A protein surface that mixes greasy patches with charged groups poses a problem of balance: a binder must cover the nonpolar atoms closely while paying for every polar group it takes out of water. The site considered here, on a sensor domain-containing protein from Mycobacterium, combined strands bearing aromatic and aliphatic residues with loops of more mixed character. The binder was a nanobody, numbered sequentially along its chain rather than by an antibody convention. All structures and binding effects described here were predicted by computation, and none was measured.

Target sequence: MRRIANDEELTARAGADLRRPPPGDVKAPGPCRAVGISDLTFVGGWSTFRSAGYSRVSDDIAPSGIAPFGSVSQAVAVYPNWHAAHQALDQLESLLTACLALNDPKYAFSLDHHDSPTLRIAAQGWMHLYRVQNSVMISVGVVGVEPTERIATAVLQTVTDRIE

Starting nanobody: QVQLVESGGGLVQSGDSLRLSCTASGRIFRFTDLGWYRQAPGKRRELVADITTSGYTEYADSVKGRFTISRDNTKDTVYLQMNSLKPEDTAVYYCNAYNPFFGFDYWGKGTQVTVSS

The two are predicted to dock like this:
Amino acid sequence: MRRIANDEELTARAGADLRRPPPGDVKAPGPCRAVGISDLTFVGGWSTFRSAGYSRVSDDIAPSGIAPFGSVSQAVAVYPNWHAAHQALDQLESLLTACLALNDPKYAFSLDHHDSPTLRIAAQGWMHLYRVQNSVMISVGVVGVEPTERIATAVLQTVTDRIE
Amino acid sequence: QVQLVESGGGLVQSGDSLRLSCTASGRIFRFTDLGWYRQAPGKRRELVADITTSGYTEYADSVKGRFTISRDNTKDTVYLQMNSLKPEDTAVYYCNAYNPFFGFDYWGKGTQVTVSS
């Protein structure tokens, strides 16, 4: 996925195309390891996992001299059925809620539902969206891209549309 | 790709000071926790100091009061000021930029610090 918004081109990020969820922040307090894309984000029971990541690459230097960094991360996990995928999303929400209750300054984010059934976490400059479509749990994370929510939502919709 | 480059290492005498610098390509430091790690021959890599995006610092007990970490996000640079160096500080020092929320875990190639007695 090379374009996300109508004015920005991102290229594939090396090492982001994974077939298994990564461990995430192994130093995180227990449930906080579920933030982002990790083996705690996508709790067990899936049969197929894929991820991808894209980052801004700048060829030209404006008078300011430095192109800003931006990145999109996305992942899908296929569960046995719709019910299993929704259970995984419910479990993720429980873990994220437990993480917030720890009041760890590194894990200070908002948690809410965006146009149910989408789970959203966000802080200044970044956002993750999680959704179930059929038997597939989807995550989309964005950082350093503007406007943050519009781009995250557009990527999520693009991934959702590819799921039959 | 993002690259981290350390500089400022060298050979010094016990009691001397050194300042290490680490610079990143791209403007990623404002989105990452930054750290200095070191590895002496035959030993595991260990945390020396880190600094969060919000500015909170943490130090290994062996360097508290002697080393200071700081960051300058406008230059995409992290520093380690090392005072009162001891022979046991001899190691390769590595810079790390870390944000697992998005899979960022970048390491430099390291810079050698050697402290003679």
């Amino acid at each position: 996925m090379r374009r996300i918004a109508n004015d920005e081109e991102l290229t594939a990020r090396a090492g982001a195309d994974l077939r298994r969820p990564p461990p995430g922040d192994v130093k995180a307090p227990g449930p906080c390891r579920a933030v982002g894309i990790s083996d705690l984000t996508f709790v067990g029971g899936w049969s197929t996992f894929r991820s991808a990541g894209y980052s801004r690459v700048s060829d030209d230097i404006a008078p300011s001299g430095i192109a800003p960094f931006g990145s999109v991360s996305q992942a899908v996990a296929v569960y046995p059925n719709w019910h299993a995928a929704h259970q995984a999303l419910d479990q993720l929400e429980s873990l994220l809620t437990a993480c917030l209750a720890l009041n760890d300054p590194k894990y200070a984010f908002s948690l809410d539902h965006h146009d149910s059934p989408t789970l959203r976490i966000a802080a200044q400059g970044w956002m993750h969206l999680y959704r179930v479509q059929n038997s597939v749990m989807i995550s989309v994370g964005v950082v350093g891209v503007e406007p943050t929510e519009r781009i995250a939502t557009a990527v999520l919709q693009t991934v959702t549309d590819r799921i039959e | 790709q993002v690259q981290l480059v350390e500089s400022g290492g060298g050979l010094v005498q016990s009691g001397d000071s050194l300042r290490l610098s680490c610079t990143a390509s791209g403007r990623i430091f404002r989105f990452t926790d930054l750290g200095w790690y070191r590895q002496a021959p035959g030993k595991r890599r260990e945390l020396v100091a880190d600094i969060t995006t919000s500015g909170y610092t943490e130090y290994a007990d062996s360097v508290k009061g002697r080393f200071t970490i700081s960051r300058d996000n406008t230059k995409d640079t992290v520093y380690l000021q090392m005072n009162s160096l001891k022979p046991e500080d001899t190691a390769v020092y590595y810079c790390n930029a870390y944000n697992p929320f998005f899979g960022f875990d970048y390491w430099g190639k390291g810079t050698q610090v050697t402290v003679s007695s």

In the starting model, the nanobody's CDR3 laid F101 and F102 against the target's strands around W126 and H128. The target's loop residue F69 met binder V2, I28, F31 and F104, while D33 in CDR1 paired with target K106. Each variant was made from the best design so far, called the template, and compared with it.

The first variant combined R30I in CDR1 with F104L in CDR3, and it was predicted to stabilize the complex. Position 30 made no persistent contact as either arginine or isoleucine. At position 104, leucine kept the phenylalanine's packing against target R13 and F69 but gave up S71 and V143, while framework residue D76 came to rest on target I66. These contacts did not clearly explain the gain, and neither substitution was tested alone. Both entered the template.

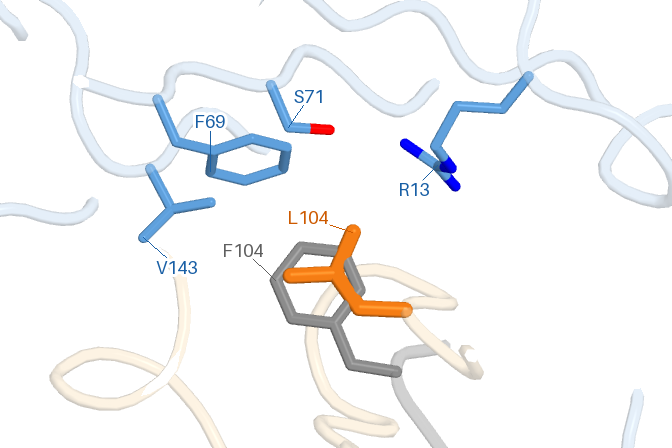
F104L is shown with the old side chain in gray, the new one in orange, and target R13, F69, S71 and V143 in blue. The close-ups each come from a single predicted structure, whose polar contacts are dashed; the discussion ignores those that don't recur across predictions.

Pairing F101W with G103D in CDR3 left predicted stability about the same. Tryptophan preserved the phenylalanine's packing on target V35, Y107 and W126 and its backbone hydrogen bond to H128, adding contact with K106 and a hydrogen bond to Y107. Binder G103 had only grazed target R13, whereas D103 formed a backbone hydrogen bond with it. The extra polar contacts may merely have repaid the cost of displacing water. The template was retained.

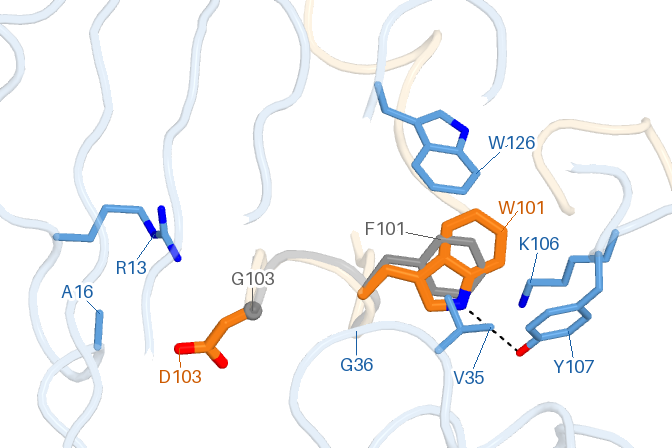
F101W and G103D are shown with target residues including R13, V35, K106, Y107 and W126.

The calculation strongly disfavored P100I. This CDR3 proline had rested against target G24 and D25, and with isoleucine no reliable binding pose emerged. Proline restricts its own backbone, so it may have held the neighboring phenylalanines in position, something an ordinary hydrophobic side chain would do less well.

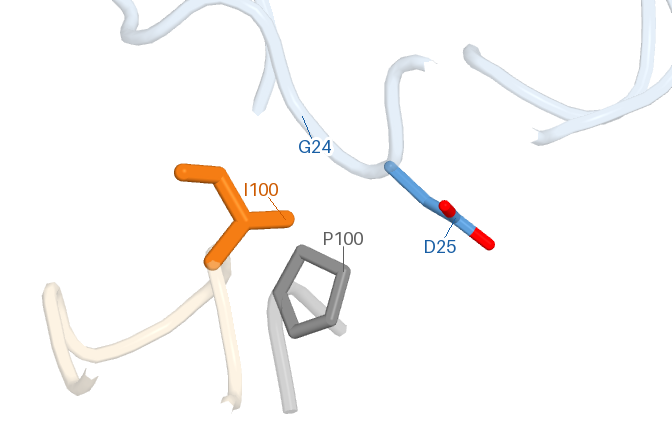
P100I is shown beside target G24 and D25.

F31I, in CDR1, was predicted to destabilize the complex greatly. The phenylalanine had spanned target F69, V143 and G144, and the isoleucine variant could not be docked with confidence. A flat ring probably bridged this patch in a way that a shorter, branched side chain could not.

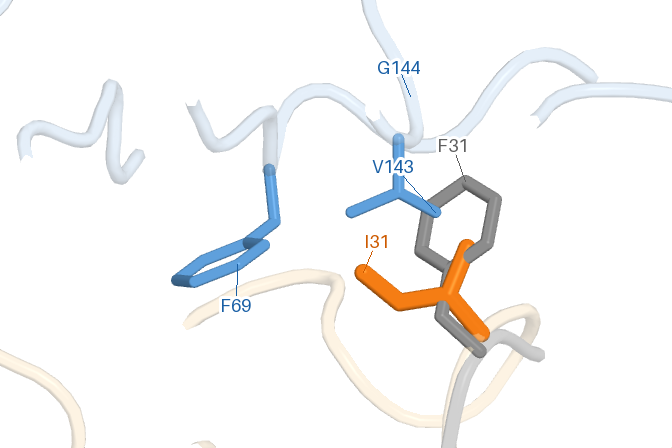
F31I is shown with target F69, V143 and G144.

Y106V, at the end of the nanobody's CDR3, was also heavily disfavored. The tyrosine had only brushed target R13, S55 and F69, yet its replacement left the pose uncertain. Such light contacts did not account for the loss, and the ring may instead have supported the loop's own conformation.

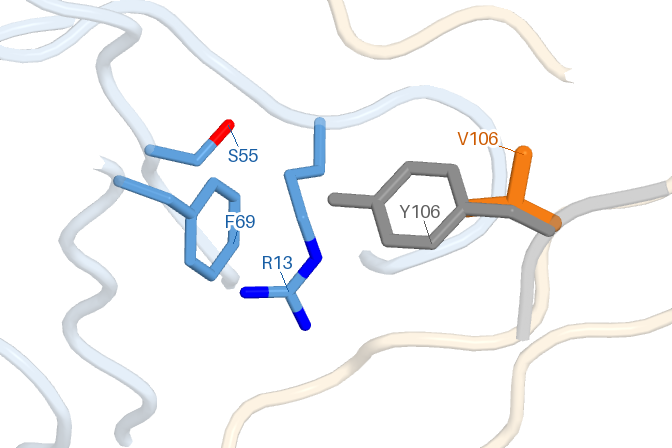
Y106V is shown near target R13, S55 and F69, with the variant laid onto the earlier design's pose.

With L104V, predicted stability fell sharply. Binder L104 had lain against target R13 and F69, but valine yielded no dependable model of the complex. Valine is shorter and branches next to the backbone, so it may have fallen short of those partners or strained the loop.

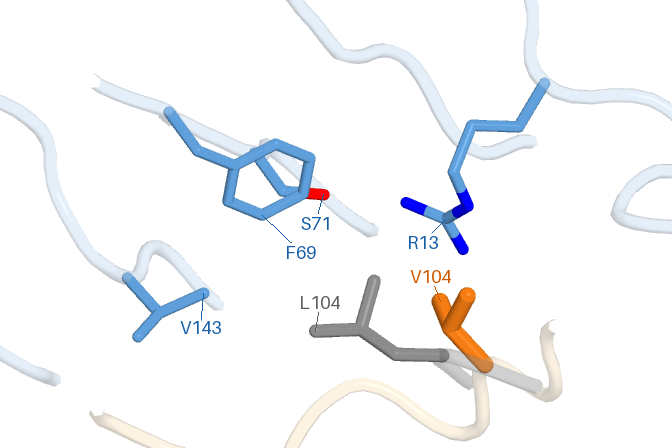
L104V is shown near target R13, F69, S71 and V143, with the variant laid onto the earlier design's pose.

F101G was predicted to be strongly destabilizing. Glycine removed the ring that had fitted among target V35, Y107 and W126, and no trustworthy pose remained. Although glycine could in principle still make the backbone hydrogen bond to target H128, it probably left a nonpolar hollow unfilled and made CDR3 more flexible.

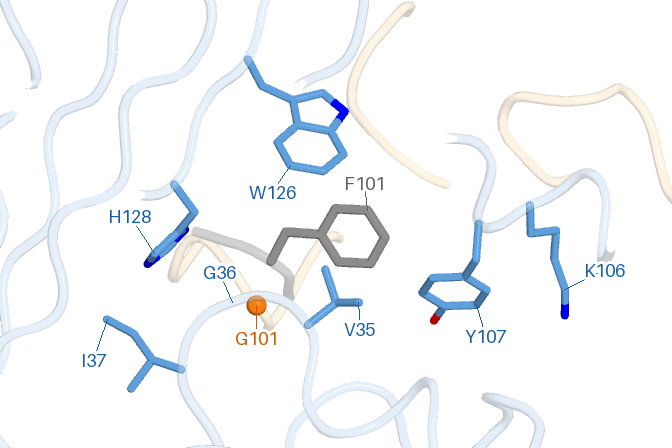
F101G is shown with target residues including V35, Y107, W126 and H128.

The calculation was essentially indifferent to D50E in CDR2 combined with F101L. Glutamate preserved the aspartate's salt bridge to target K27. Leucine lost contact with target W126 but kept V35, Y107 and the backbone hydrogen bond to H128. Together with the tryptophan and glycine variants, this suggested that position 101 needed hydrophobic bulk more than one particular ring. Neither substitution was carried forward.

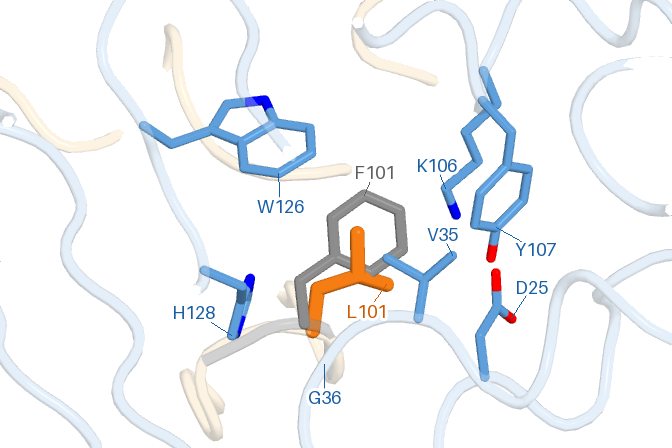
F101L is shown with target residues including V35, Y107, W126 and H128.

F102T was disfavored by a wide margin. Binder F102 had covered target W126, H128, G141, V142 and V143, with backbone hydrogen bonds to R13 and S73, whereas the threonine variant had no credible pose. A glycine in a strand leaves room for a partner's ring, and a small polar side chain was probably unable to fill the space over target G141.

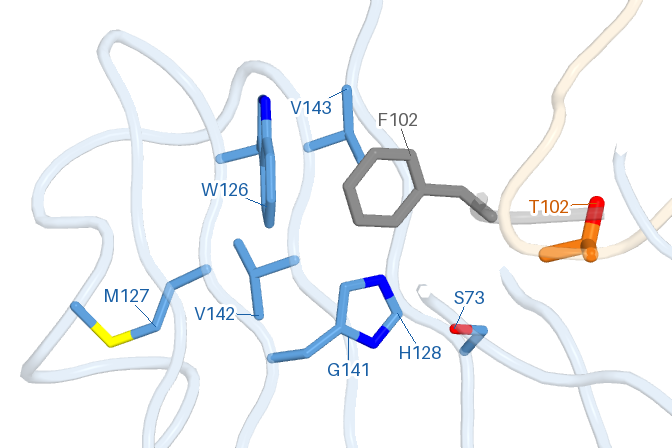
F102T is shown with target residues including W126, H128, G141, V142 and V143.

For L104W, the prediction was a large loss of stability. The leucine's contacts with target R13 and F69 gave way to an unresolved binding mode. Since phenylalanine and leucine had both been accommodated and valine had not, the position appeared to have a size window, which tryptophan probably exceeded.

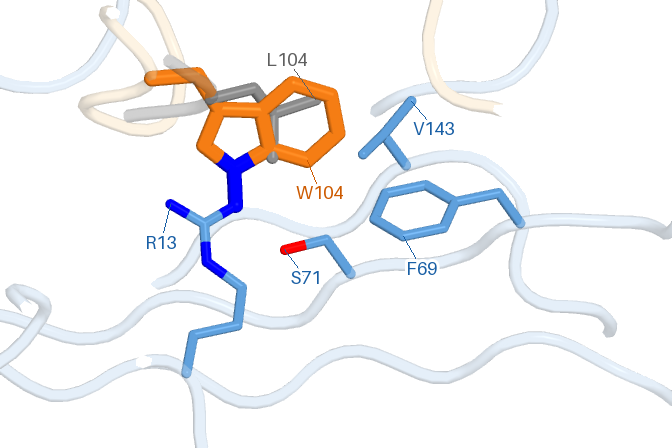
L104W is shown with target R13, F69, S71 and V143.

D33V, in CDR1, was predicted to stabilize the complex greatly. The aspartate's salt bridge to target K106 was replaced by valine packing on the same lysine, whose side chain is largely hydrocarbon. The pose also shifted. Binder F29 reached target Q124 and G125, and I30 settled on F69, while binder I28 left F69 and R27 lost both its packing on I66 and its backbone hydrogen bond with A67. A salt bridge has to repay the desolvation of its charges, and giving this one up may have let CDR1 find a better seat. D33V joined the template.

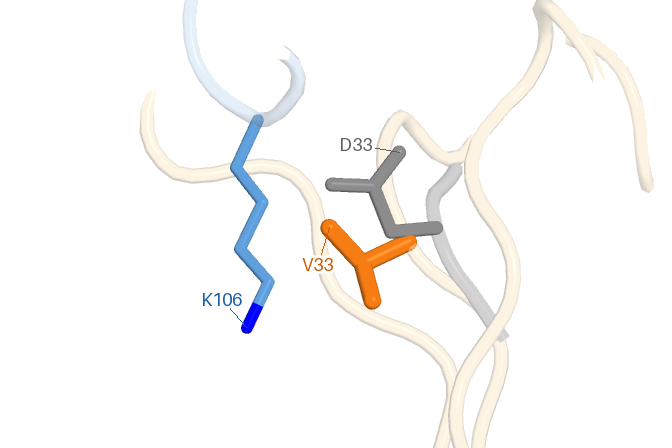
D33V is shown beside target K106, with the old binder laid onto the new pose.

The combination of F101Y and L104W was strongly disfavored and gave no convincing pose. In the new template, binder F101 reached target F109 and I121 as well as V35, Y107 and W126, while L104 lay on F69 alone. A tyrosine hydroxyl might have been awkward in that nonpolar pocket, but L104W had already been damaging on the previous template, so the effect of tyrosine remained unknown.

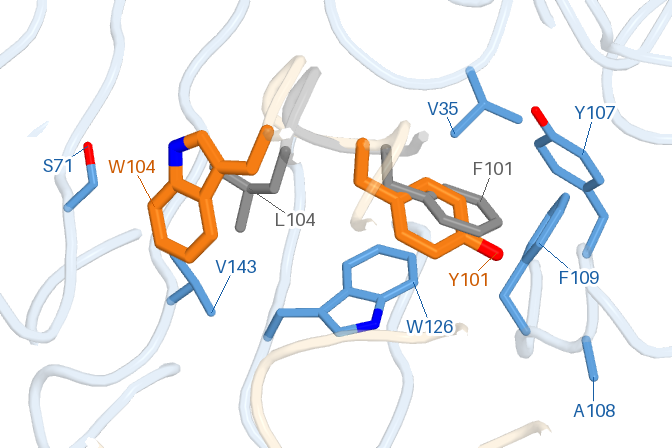
F101Y and L104W are shown with target residues including V35, Y107, F109, W126 and V143.

Predicted stability dropped steeply with N99W in CDR3. The asparagine had scarcely met target W126, whereas tryptophan packed on F69 and V143 in a shifted pose. Binder F31 gained target G144 and Y98 gained K27, but V2 lost F69, and F29 lost Q124 and G125. The large ring seemed to win its contacts by displacing a better overall arrangement.

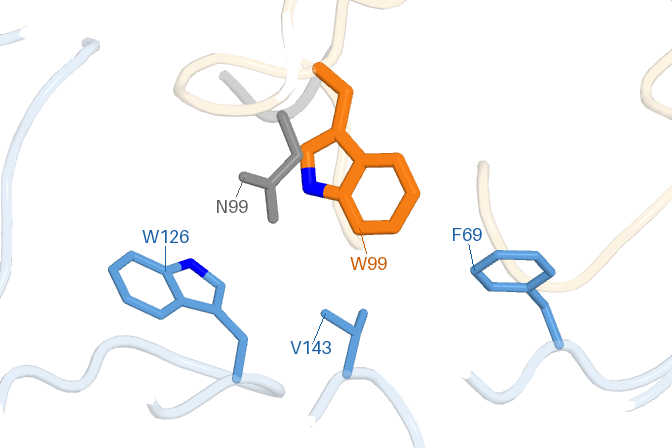
N99W is shown with target F69, W126 and V143.

F101P together with L104M was predicted to destabilize the complex severely. Methionine kept the leucine's contact with target F69, but proline retained only V35 from the phenylalanine's pocket and lost the backbone hydrogen bond to H128. Binder P100 gained contact with target D25, while Y98 lost its hydrogen bond to Y107. Proline, which is small and lacks a backbone NH, was the likelier cause, although the substitutions were not separated.

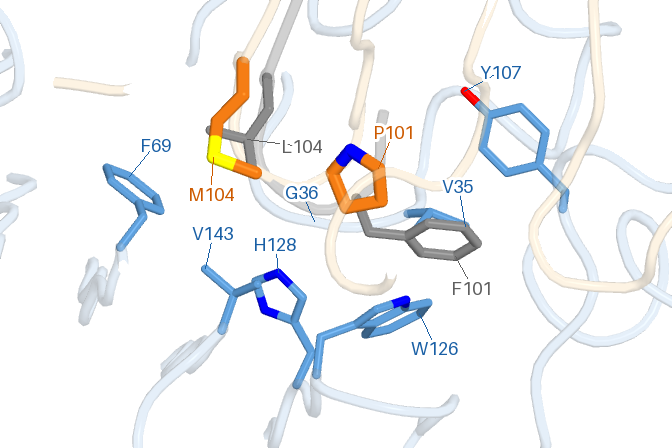
F101P and L104M are shown with target residues including V35, F69, Y107, W126 and H128.

Y56V, in CDR2, made no appreciable difference to the prediction. Both side chains packed on target P105, suggesting that a modest nonpolar surface sufficed there. The template kept its tyrosine.

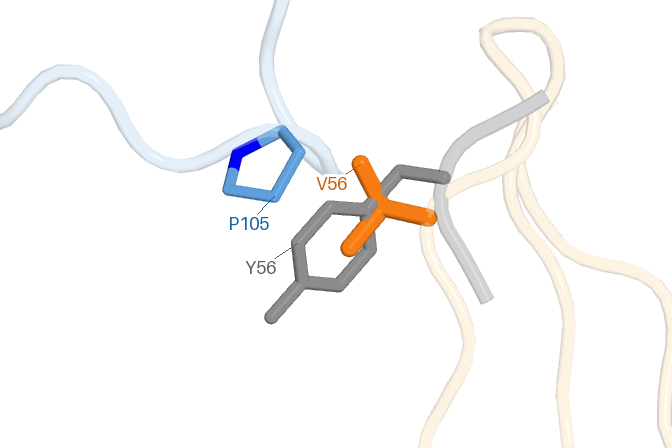
Y56V is shown beside target P105.

Y98W, in CDR3, was favored by the calculation. Tyrosine had formed hydrogen bonds with target D25 and Y107, and tryptophan exchanged them for packing against Y107. The broader ring may have gained more by burying nonpolar surface than the hydroxyl had gained from bonds that water could also supply. This substitution was kept.

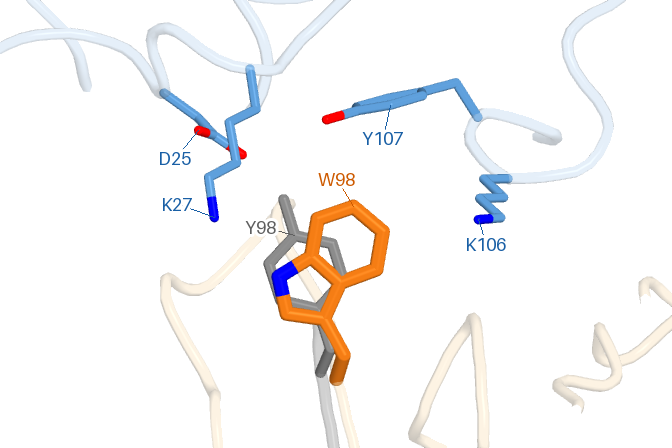
Y98W is shown with target D25, K27, K106 and Y107.

That variant was the best overall. Carrying R30I, D33V, Y98W and F104L, it had a confidently modelled interface and was predicted to form a much more stable complex than the starting nanobody.

Final nanobody: QVQLVESGGGLVQSGDSLRLSCTASGRIFIFTVLGWYRQAPGKRRELVADITTSGYTEYADSVKGRFTISRDNTKDTVYLQMNSLKPEDTAVYYCNAWNPFFGLDYWGKGTQVTVSS

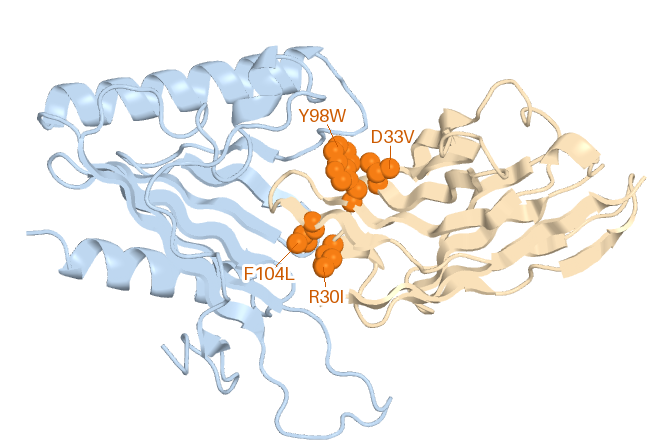
The final complex is shown with the target in pale blue, the binder in pale orange, and side chains that differ from the start as orange spheres.

The predictions favored a binder built around a hydrophobic CDR3. Position 101 needed a bulky nonpolar side chain for the pocket of target V35, Y107, F109, I121 and W126, with its backbone bonded to H128. Phenylalanine at 102 covered the strand surface around target G141, proline at 100 and tryptophan at 98 met target Y107, and leucine at 104 suited target F69. In CDR1, F29 and I30 lay around target G125, and valine was preferred to aspartate at 33. Target K106 still had salt bridges in the final model, but with binder D50 and E58.

The calculations argued against glycine and probably proline at binder position 101, threonine at 102, isoleucine at 100, valine or tryptophan at 104, and tryptophan at 99. They also favored keeping the binder's F31 and Y106 rings, although neither was a steady contact in the final model. Overall, close nonpolar fit on a well-supported loop was rewarded more than added polar contacts or sheer bulk.